# Nanobody recognition of an acetyltransferase family protein

The target is an acetyltransferase family protein from Alphaproteobacteria.

Target sequence: MFTAESDNQEILGFVIGKLMPALEVYNPGGLTLMIDDFCVQSENLWQSVGAKLIEETKAAAKARGATQILIVCGAHDHPKRKFLSEQNLQVASEWFVGGIA

Starting nanobody, numbered sequentially along the chain: DVQLVESGGGLVQAGGSLRVSCAASGRTSDIYASGWFRQAPGKEREFVAAINIFLDKIYYADSVKGRFTISRDSAKNTVYLQMNSLKPEDTAVYYCAASERVSVYVVRGKDFYEYWGQGTQVTVSS

This is the structural model for those sequences.
Amino acid sequence: MFTAESDNQEILGFVIGKLMPALEVYNPGGLTLMIDDFCVQSENLWQSVGAKLIEETKAAAKARGATQILIVCGAHDHPKRKFLSEQNLQVASEWFVGGIA
Amino acid sequence: DVQLVESGGGLVQAGGSLRVSCAASGRTSDIYASGWFRQAPGKEREFVAAINIFLDKIYYADSVKGRFTISRDSAKNTVYLQMNSLKPEDTAVYYCAASERVSVYVVRGKDFYEYWGQGTQVTVSS
């Protein structure tokens, strides 16, 4: 166990997710690191802060047996989509929304 | 479901020590963060310490760093907060918190935590 303290450090990005039981809908499947909140403070930080966040989170999930990563990306978040495509990830699904009259 | 029960609060003189405990029960195998928050009368609940179990990292608020130690006994499903060199401003209700979510940085935020205990009072007299 490592002890660390960072109380005055500006938060430049973050990841929030959950380890989910084996998810068979996608390939390769298996224990899945589901990330449903992933952002950086400004788009120029994707390649630095974003890359570090995804690497660290994937490594911790892999150490716990995860074999798949699934990341939510908003349809209009073009900088994030470009970044994710450069991370050896591909679009797995799309959500469509509309009102119910 | 996860239930958290704090214990070990009490009255202690300034400069003294106290250890509070948080026993977890229920579906505890999916907990990836544990923490302590505190709330003094008329104030917002504030972060004290956390273990990011997912990353195997520990965090402290500046006001307690060097004086407080958080630890975990996974066999007992219990998280401890050892509080040394106590000051009157440490007087508060101390709340245990836990989360099934994983994160890199946000374990200091109260909104990250899904489960909360009822609190234990710590009073530090001058």

All structures and binding effects here are computed, not measured, and may be mistaken.

## CDR3 and the target strand

The first design combines p.Ile58Leu, p.Val102Asn and p.Tyr105Asp, and comes out far behind in the prediction. In the parent sequence, Val102 lies against target Gly17 and hydrogen-bonds to it backbone to backbone, Tyr105 rests on target Leu53, and Ile58 has no stable contact. The variant cannot be placed reliably, and no single replacement can be blamed.

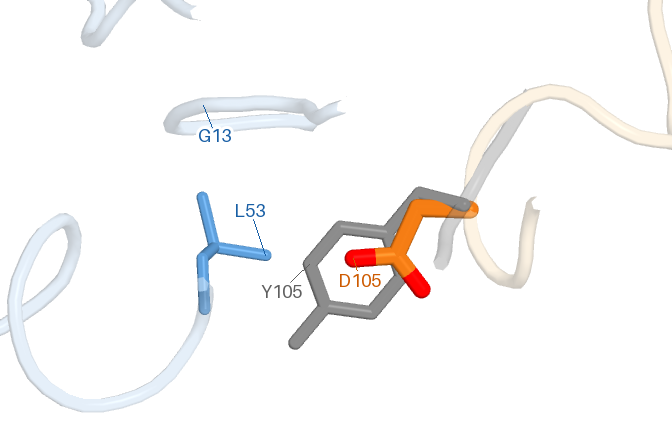
p.Tyr105Asp overlaid on the parent pose near target Gly13 and Leu53, with the old side chain gray, the new one orange and target residues blue. In every panel, a dashed line is a polar contact in that particular model; only those that persist from model to model count as bonds in the text.

With p.Glu100Pro, predicted binding is essentially unchanged. A salt bridge to target Lys18 gives way to packing against the same lysine, suggesting that this charge pair is dispensable. The parent sequence stays.

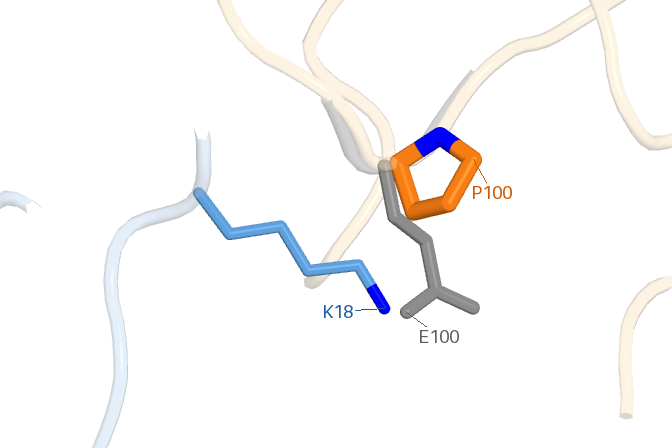
p.Glu100Pro beside target Lys18.

Together, p.Lys57Tyr and p.Val102His are predicted to impair binding severely. Tyrosine cannot reproduce the salt bridge from Lys57 in CDR2 to target Glu56, and histidine may be too bulky against target Gly17. With no dependable pose, either explanation remains possible.

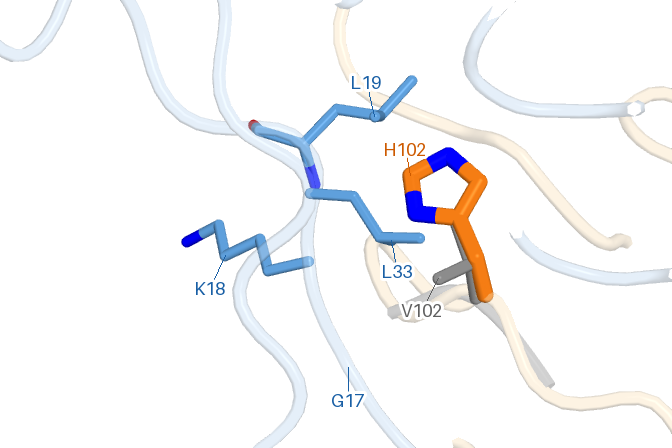
p.Val102His overlaid on the parent pose, with target Gly17, Lys18, Leu19 and Leu33.

The replacement p.Ser103Arg comes out behind in the prediction. Serine donates a hydrogen bond to the backbone of target Val15. The variant's position is uncertain, but a long, charged arginine may be hard to accommodate so close to the strand.

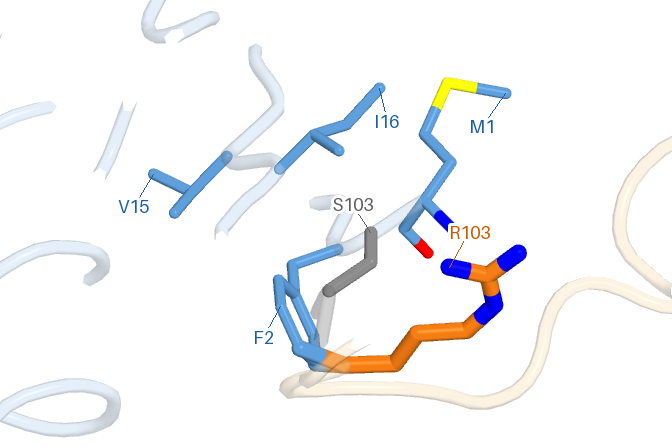
p.Ser103Arg with target Met1, Phe2, Val15 and Ile16.

## The helix face and the hydrophobic patches

In CDR2, p.Leu55Pro is predicted to impair binding, and leaves the pose unresolved. Leucine only grazes target Glu56 and Ala60, so lost contact explains little. Proline may instead distort the loop that presents neighbouring Phe54 to the target helix.

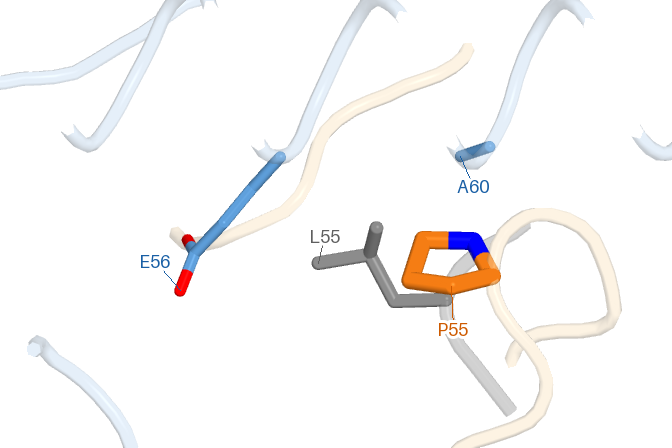
p.Leu55Pro near target Glu56 and Ala60.

The pair p.Lys57Arg and p.Val106Leu comes out ahead in the prediction. Arginine keeps the salt bridge to target Glu56, and leucine covers target Phe14 and Ile16 as valine does. The partners are the same, so the gain may reflect a better fit of either side chain. Both replacements enter the parent sequence.

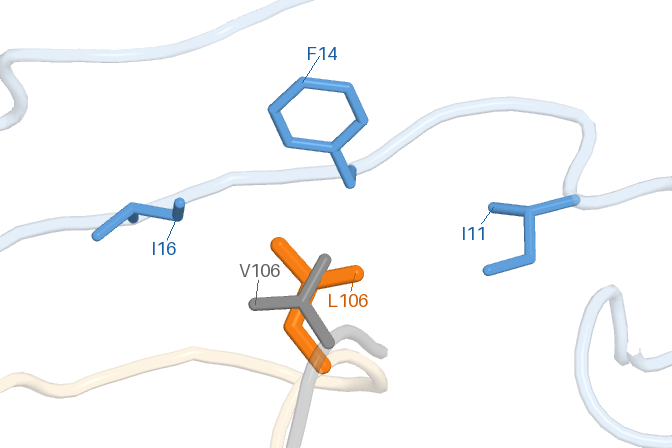
p.Val106Leu with target Ile11, Phe14 and Ile16.

A large predicted loss follows p.Tyr32Asp, p.Val102Leu and p.Leu106Val, and no reliable pose emerges. Aspartate removes the CDR1 ring that lies against target Leu19 and Arg64, Leu102 adds bulk at target Gly17, and Val106 restores the shorter side chain over target Phe14 and Ile16. Valine at 106 is compatible with the starting pose, which casts more suspicion on the other two.

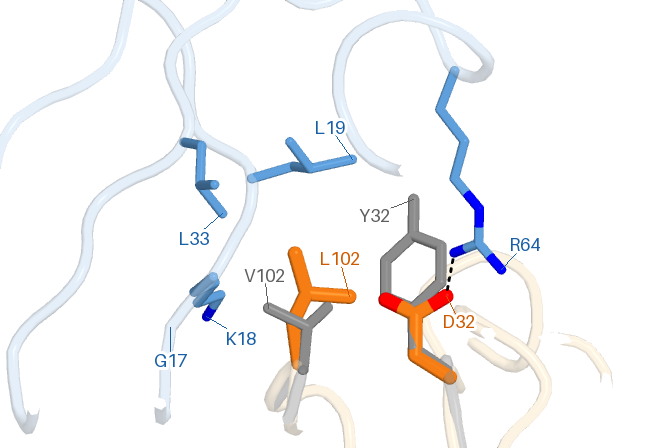
p.Val102Leu and p.Tyr32Asp with target Gly17, Lys18, Leu19, Leu33 and Arg64.

The design with p.Tyr105Val, p.Arg108Asn and p.Phe112Val falls far behind in the prediction. In the parent sequence, Tyr105 contacts target Ala4, Glu5 and Leu53, Arg108 forms a salt bridge with target Glu5, and Phe112 brushes target Ile16. Losing the charge pair could matter, as could shrinking the aromatics, but the uncertain pose cannot separate them.

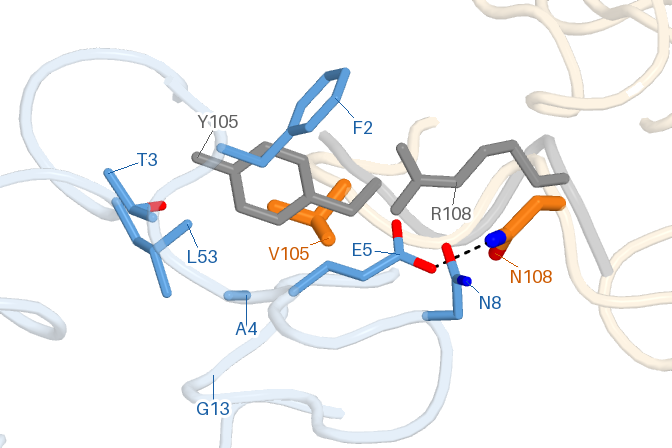
p.Tyr105Val and p.Arg108Asn near target Ala4, Glu5 and Leu53.

Combining p.Arg57Met with p.Leu106Lys is predicted to impair binding greatly. Methionine has no charge to offer target Glu56, while lysine brings one to the nonpolar patch of target Phe14 and Ile16. Both are plausible mismatches, though the complex is not modelled with confidence.

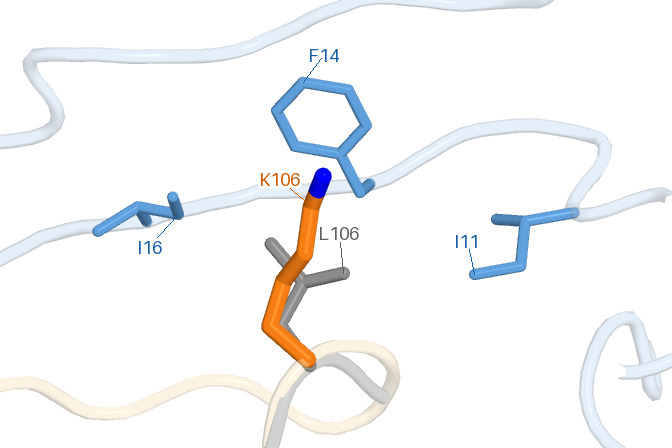
p.Leu106Lys overlaid on the parent pose, with target Ile11, Phe14 and Ile16.

With p.Phe54Leu and p.Tyr59Phe, the design comes out behind in the prediction. Phe54 spans target Leu19, Thr57, Ala60, Ala61 and Arg64, whereas leucine retains only Ala60. Binder position 59 has no lasting contact in either form, so the lost ring at 54 is the likelier cause.

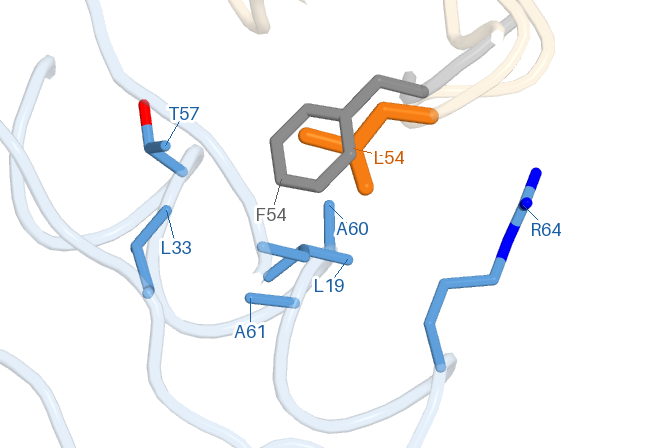
p.Phe54Leu with target Leu19, Leu33, Thr57, Ala60, Ala61 and Arg64.

## The flanks of the strand

Introduced alone, p.Tyr105Asp is predicted to improve binding. Tyrosine's contacts with target Ala4 and Leu53 go, and aspartate sits against target Glu5, a like charge. These contacts do not explain the gain. The replacement joins the parent sequence, although it also belongs to the first design: a poor combination can conceal a useful change.

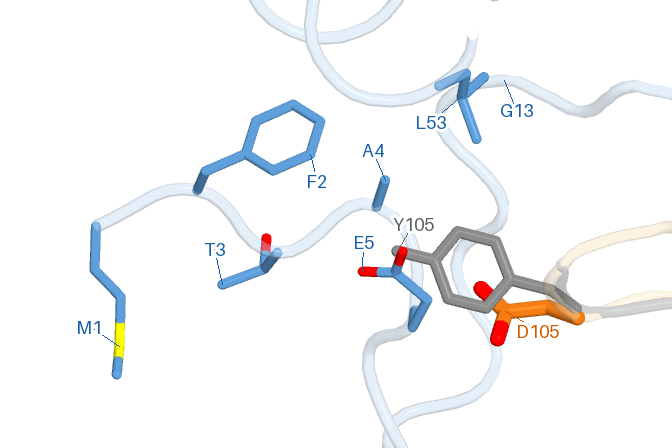
p.Tyr105Asp near target Ala4, Glu5 and Leu53.

The combination p.Tyr32Trp, p.Ser99Asp and p.Gly109Asn comes out far ahead in the prediction. Tryptophan presents a larger ring to target Leu19 and Arg64. Position 99 still has no stable contact, and Asn109 just reaches target Ile11.

Elsewhere, binder Val104 gains a backbone hydrogen bond with target Val15 and packs against target Glu56 and Thr57. Binder Phe54 leaves that threonine, and Asp105 no longer crowds target Glu5. A better seated CDR3 may underlie the gain, though no one replacement can take the credit. All three are carried forward.

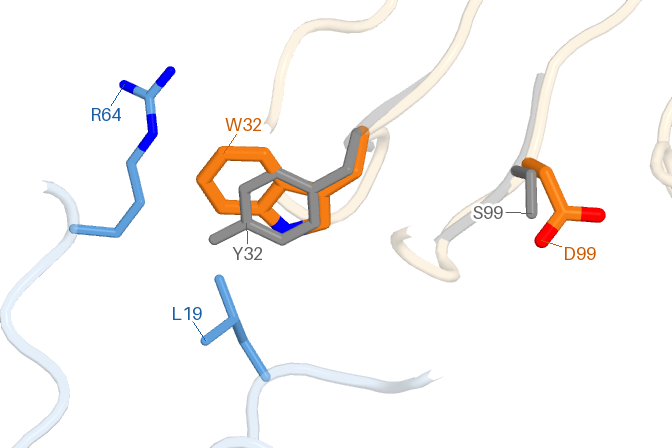
p.Tyr32Trp and p.Ser99Asp, with target Leu19 and Arg64.

The prediction stays about level for p.Ser103Leu with p.Asp105Glu. Leucine trades the hydrogen bond to target Val15 for packing on target Ile16, and glutamate settles on target Phe14, which aspartate only skims. Binder Val104 moves from target Leu53, Glu56 and Thr57 onto Val15. Gains and losses may cancel, and the parent sequence is kept.

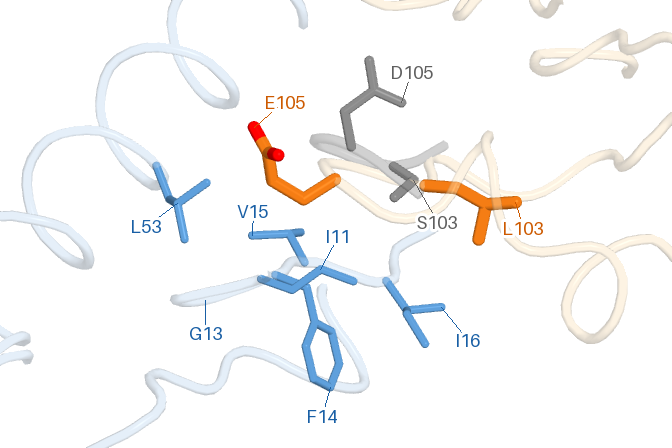
p.Asp105Glu and p.Ser103Leu with target Phe14, Val15, Ile16 and Leu53.

Together, p.Trp32Lys, p.Leu55Ser and p.Ser103Gly put the design far behind in the prediction. Lysine replaces the ring beside target Leu19 and Arg64 and could repel that arginine. Ser55 alters a marginal helix contact, and Gly103 lacks the hydroxyl that bonds to target Val15. Without a trustworthy pose, their shares are unknown.

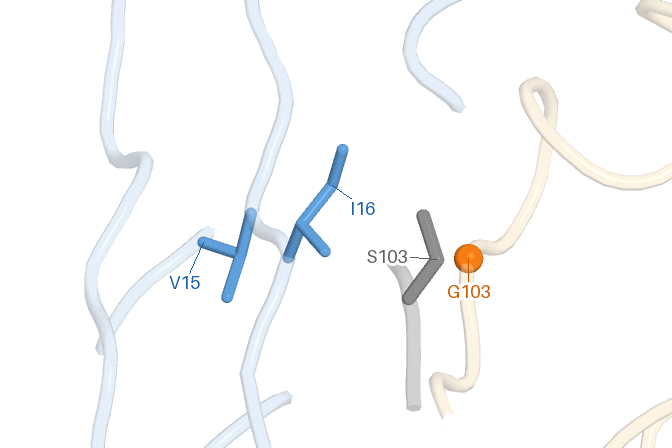
p.Ser103Gly overlaid on the parent pose, with target Val15 and Ile16.

## Polar positions in CDR3

The charge reversal p.Arg101Glu is predicted to impair binding sharply. Both side chains lie on target Ile16, but glutamate puts a negative charge near target Asp36. The pose shifts, and binder Val104 loses its backbone bond to target Val15 and its packing on Glu56 and Thr57. Repulsion probably unseats the loop.

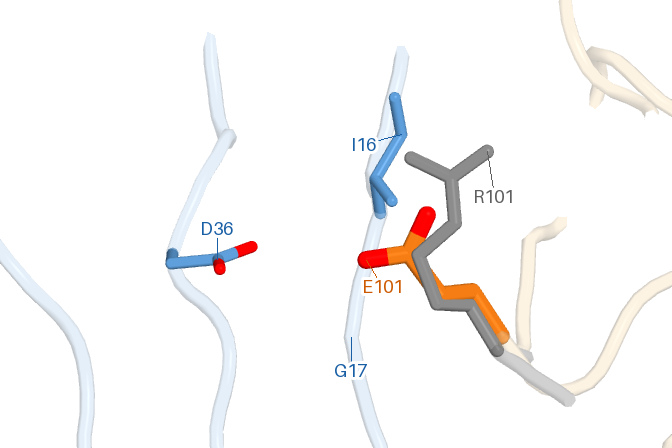
p.Arg101Glu with target Ile16, Gly17 and Asp36.

The pair p.Asp105Glu and p.Asp111Gly comes out behind in the prediction. Glu105 again reaches target Phe14, while position 111 has no steady partner before or after. Binder Val104 leaves target Glu56 and Thr57, and binder Arg108 stops packing against target Glu5. Glycine may loosen the loop, but its effect is not isolated.

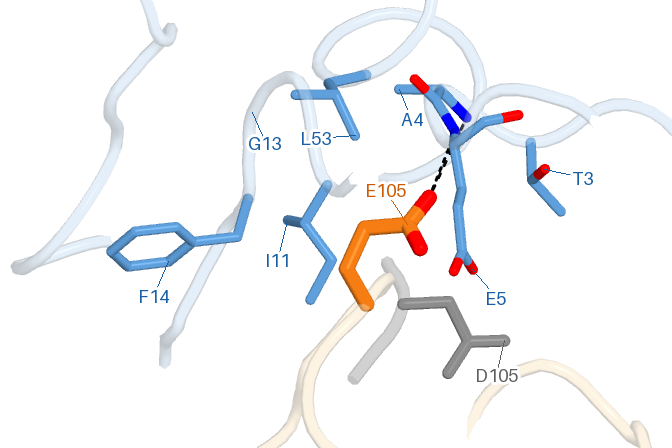
p.Asp105Glu near target Ala4, Glu5 and Phe14.

Predicted binding holds roughly steady with p.Glu100Thr. Threonine hydrogen-bonds to target Lys18, which glutamate now scarcely meets, but binder Arg27 ends up near that same positive charge. Position 100 again appears tolerant, and the parent sequence stands.

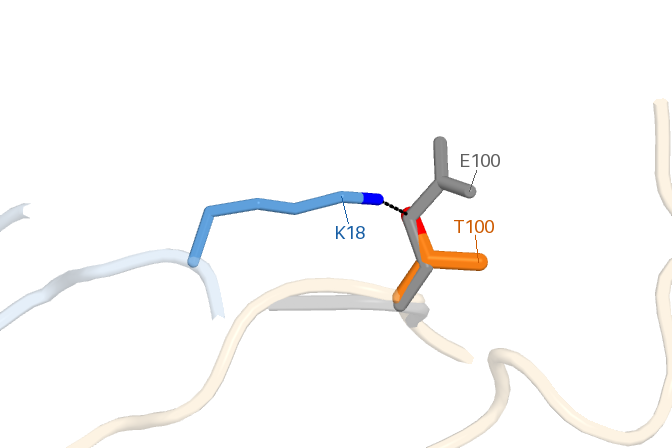
p.Glu100Thr beside target Lys18.

Pairing p.Ser103Leu with p.Asp111Gly is predicted to impair binding. Leucine again exchanges the bond to target Val15 for contact with Ile16, and position 111 stays clear of the target. Binder Val104 leaves target Glu56 and Thr57, and the salt bridge from binder Arg108 to target Glu5 breaks. Since p.Ser103Leu and p.Asp105Glu are neutral together but each falls behind alongside p.Asp111Gly, Asp111 may support the loop indirectly.

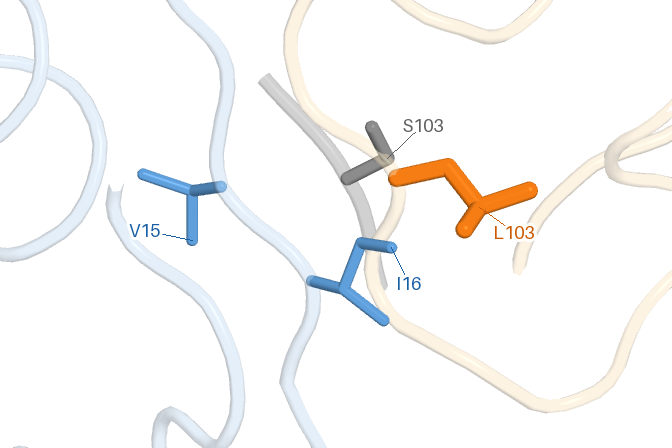
p.Ser103Leu with target Val15 and Ile16.

## The interface as a whole

The best design carries p.Tyr32Trp, p.Lys57Arg, p.Ser99Asp, p.Tyr105Asp, p.Val106Leu and p.Gly109Asn. It comes out far ahead of the starting nanobody in the prediction, with a confidently modelled interface.

Its sequence: DVQLVESGGGLVQAGGSLRVSCAASGRTSDIWASGWFRQAPGKEREFVAAINIFLDRIYYADSVKGRFTISRDSAKNTVYLQMNSLKPEDTAVYYCAADERVSVDLVRNKDFYEYWGQGTQVTVSS

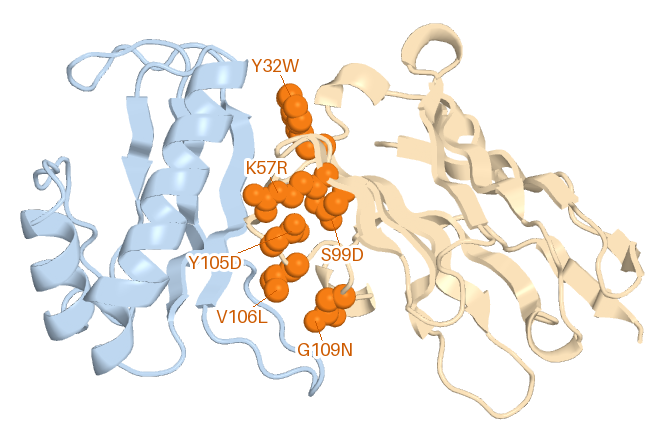
The whole complex, with the target pale blue, the nanobody pale orange and side chains that differ from the start as orange spheres.

The predictions favor a CDR3 that pairs with the target strand, through the backbones of Val102 and Val104 at target Gly17 and Val15. Every design replacing Val102 falls far behind, though always with other changes. Serine suits binder position 103, leucine can be tolerated and arginine is disfavored. Position 105 does better with aspartate than tyrosine, while 100 accepts varied side chains.

Around this pairing, the favored binder has aromatic rings at 32 and 54 against target Leu19, Arg64 and the helix, and a nonpolar residue at 106 over target Phe14 and Ile16. Arginines at 57 and 108 meet target Glu56 and Glu5. The predictions argue most directly against an acid at 101, near target Asp36, and proline at 55. Combined replacements also caution against charges at 32 or 106, a smaller residue at 54 and glycine at 111.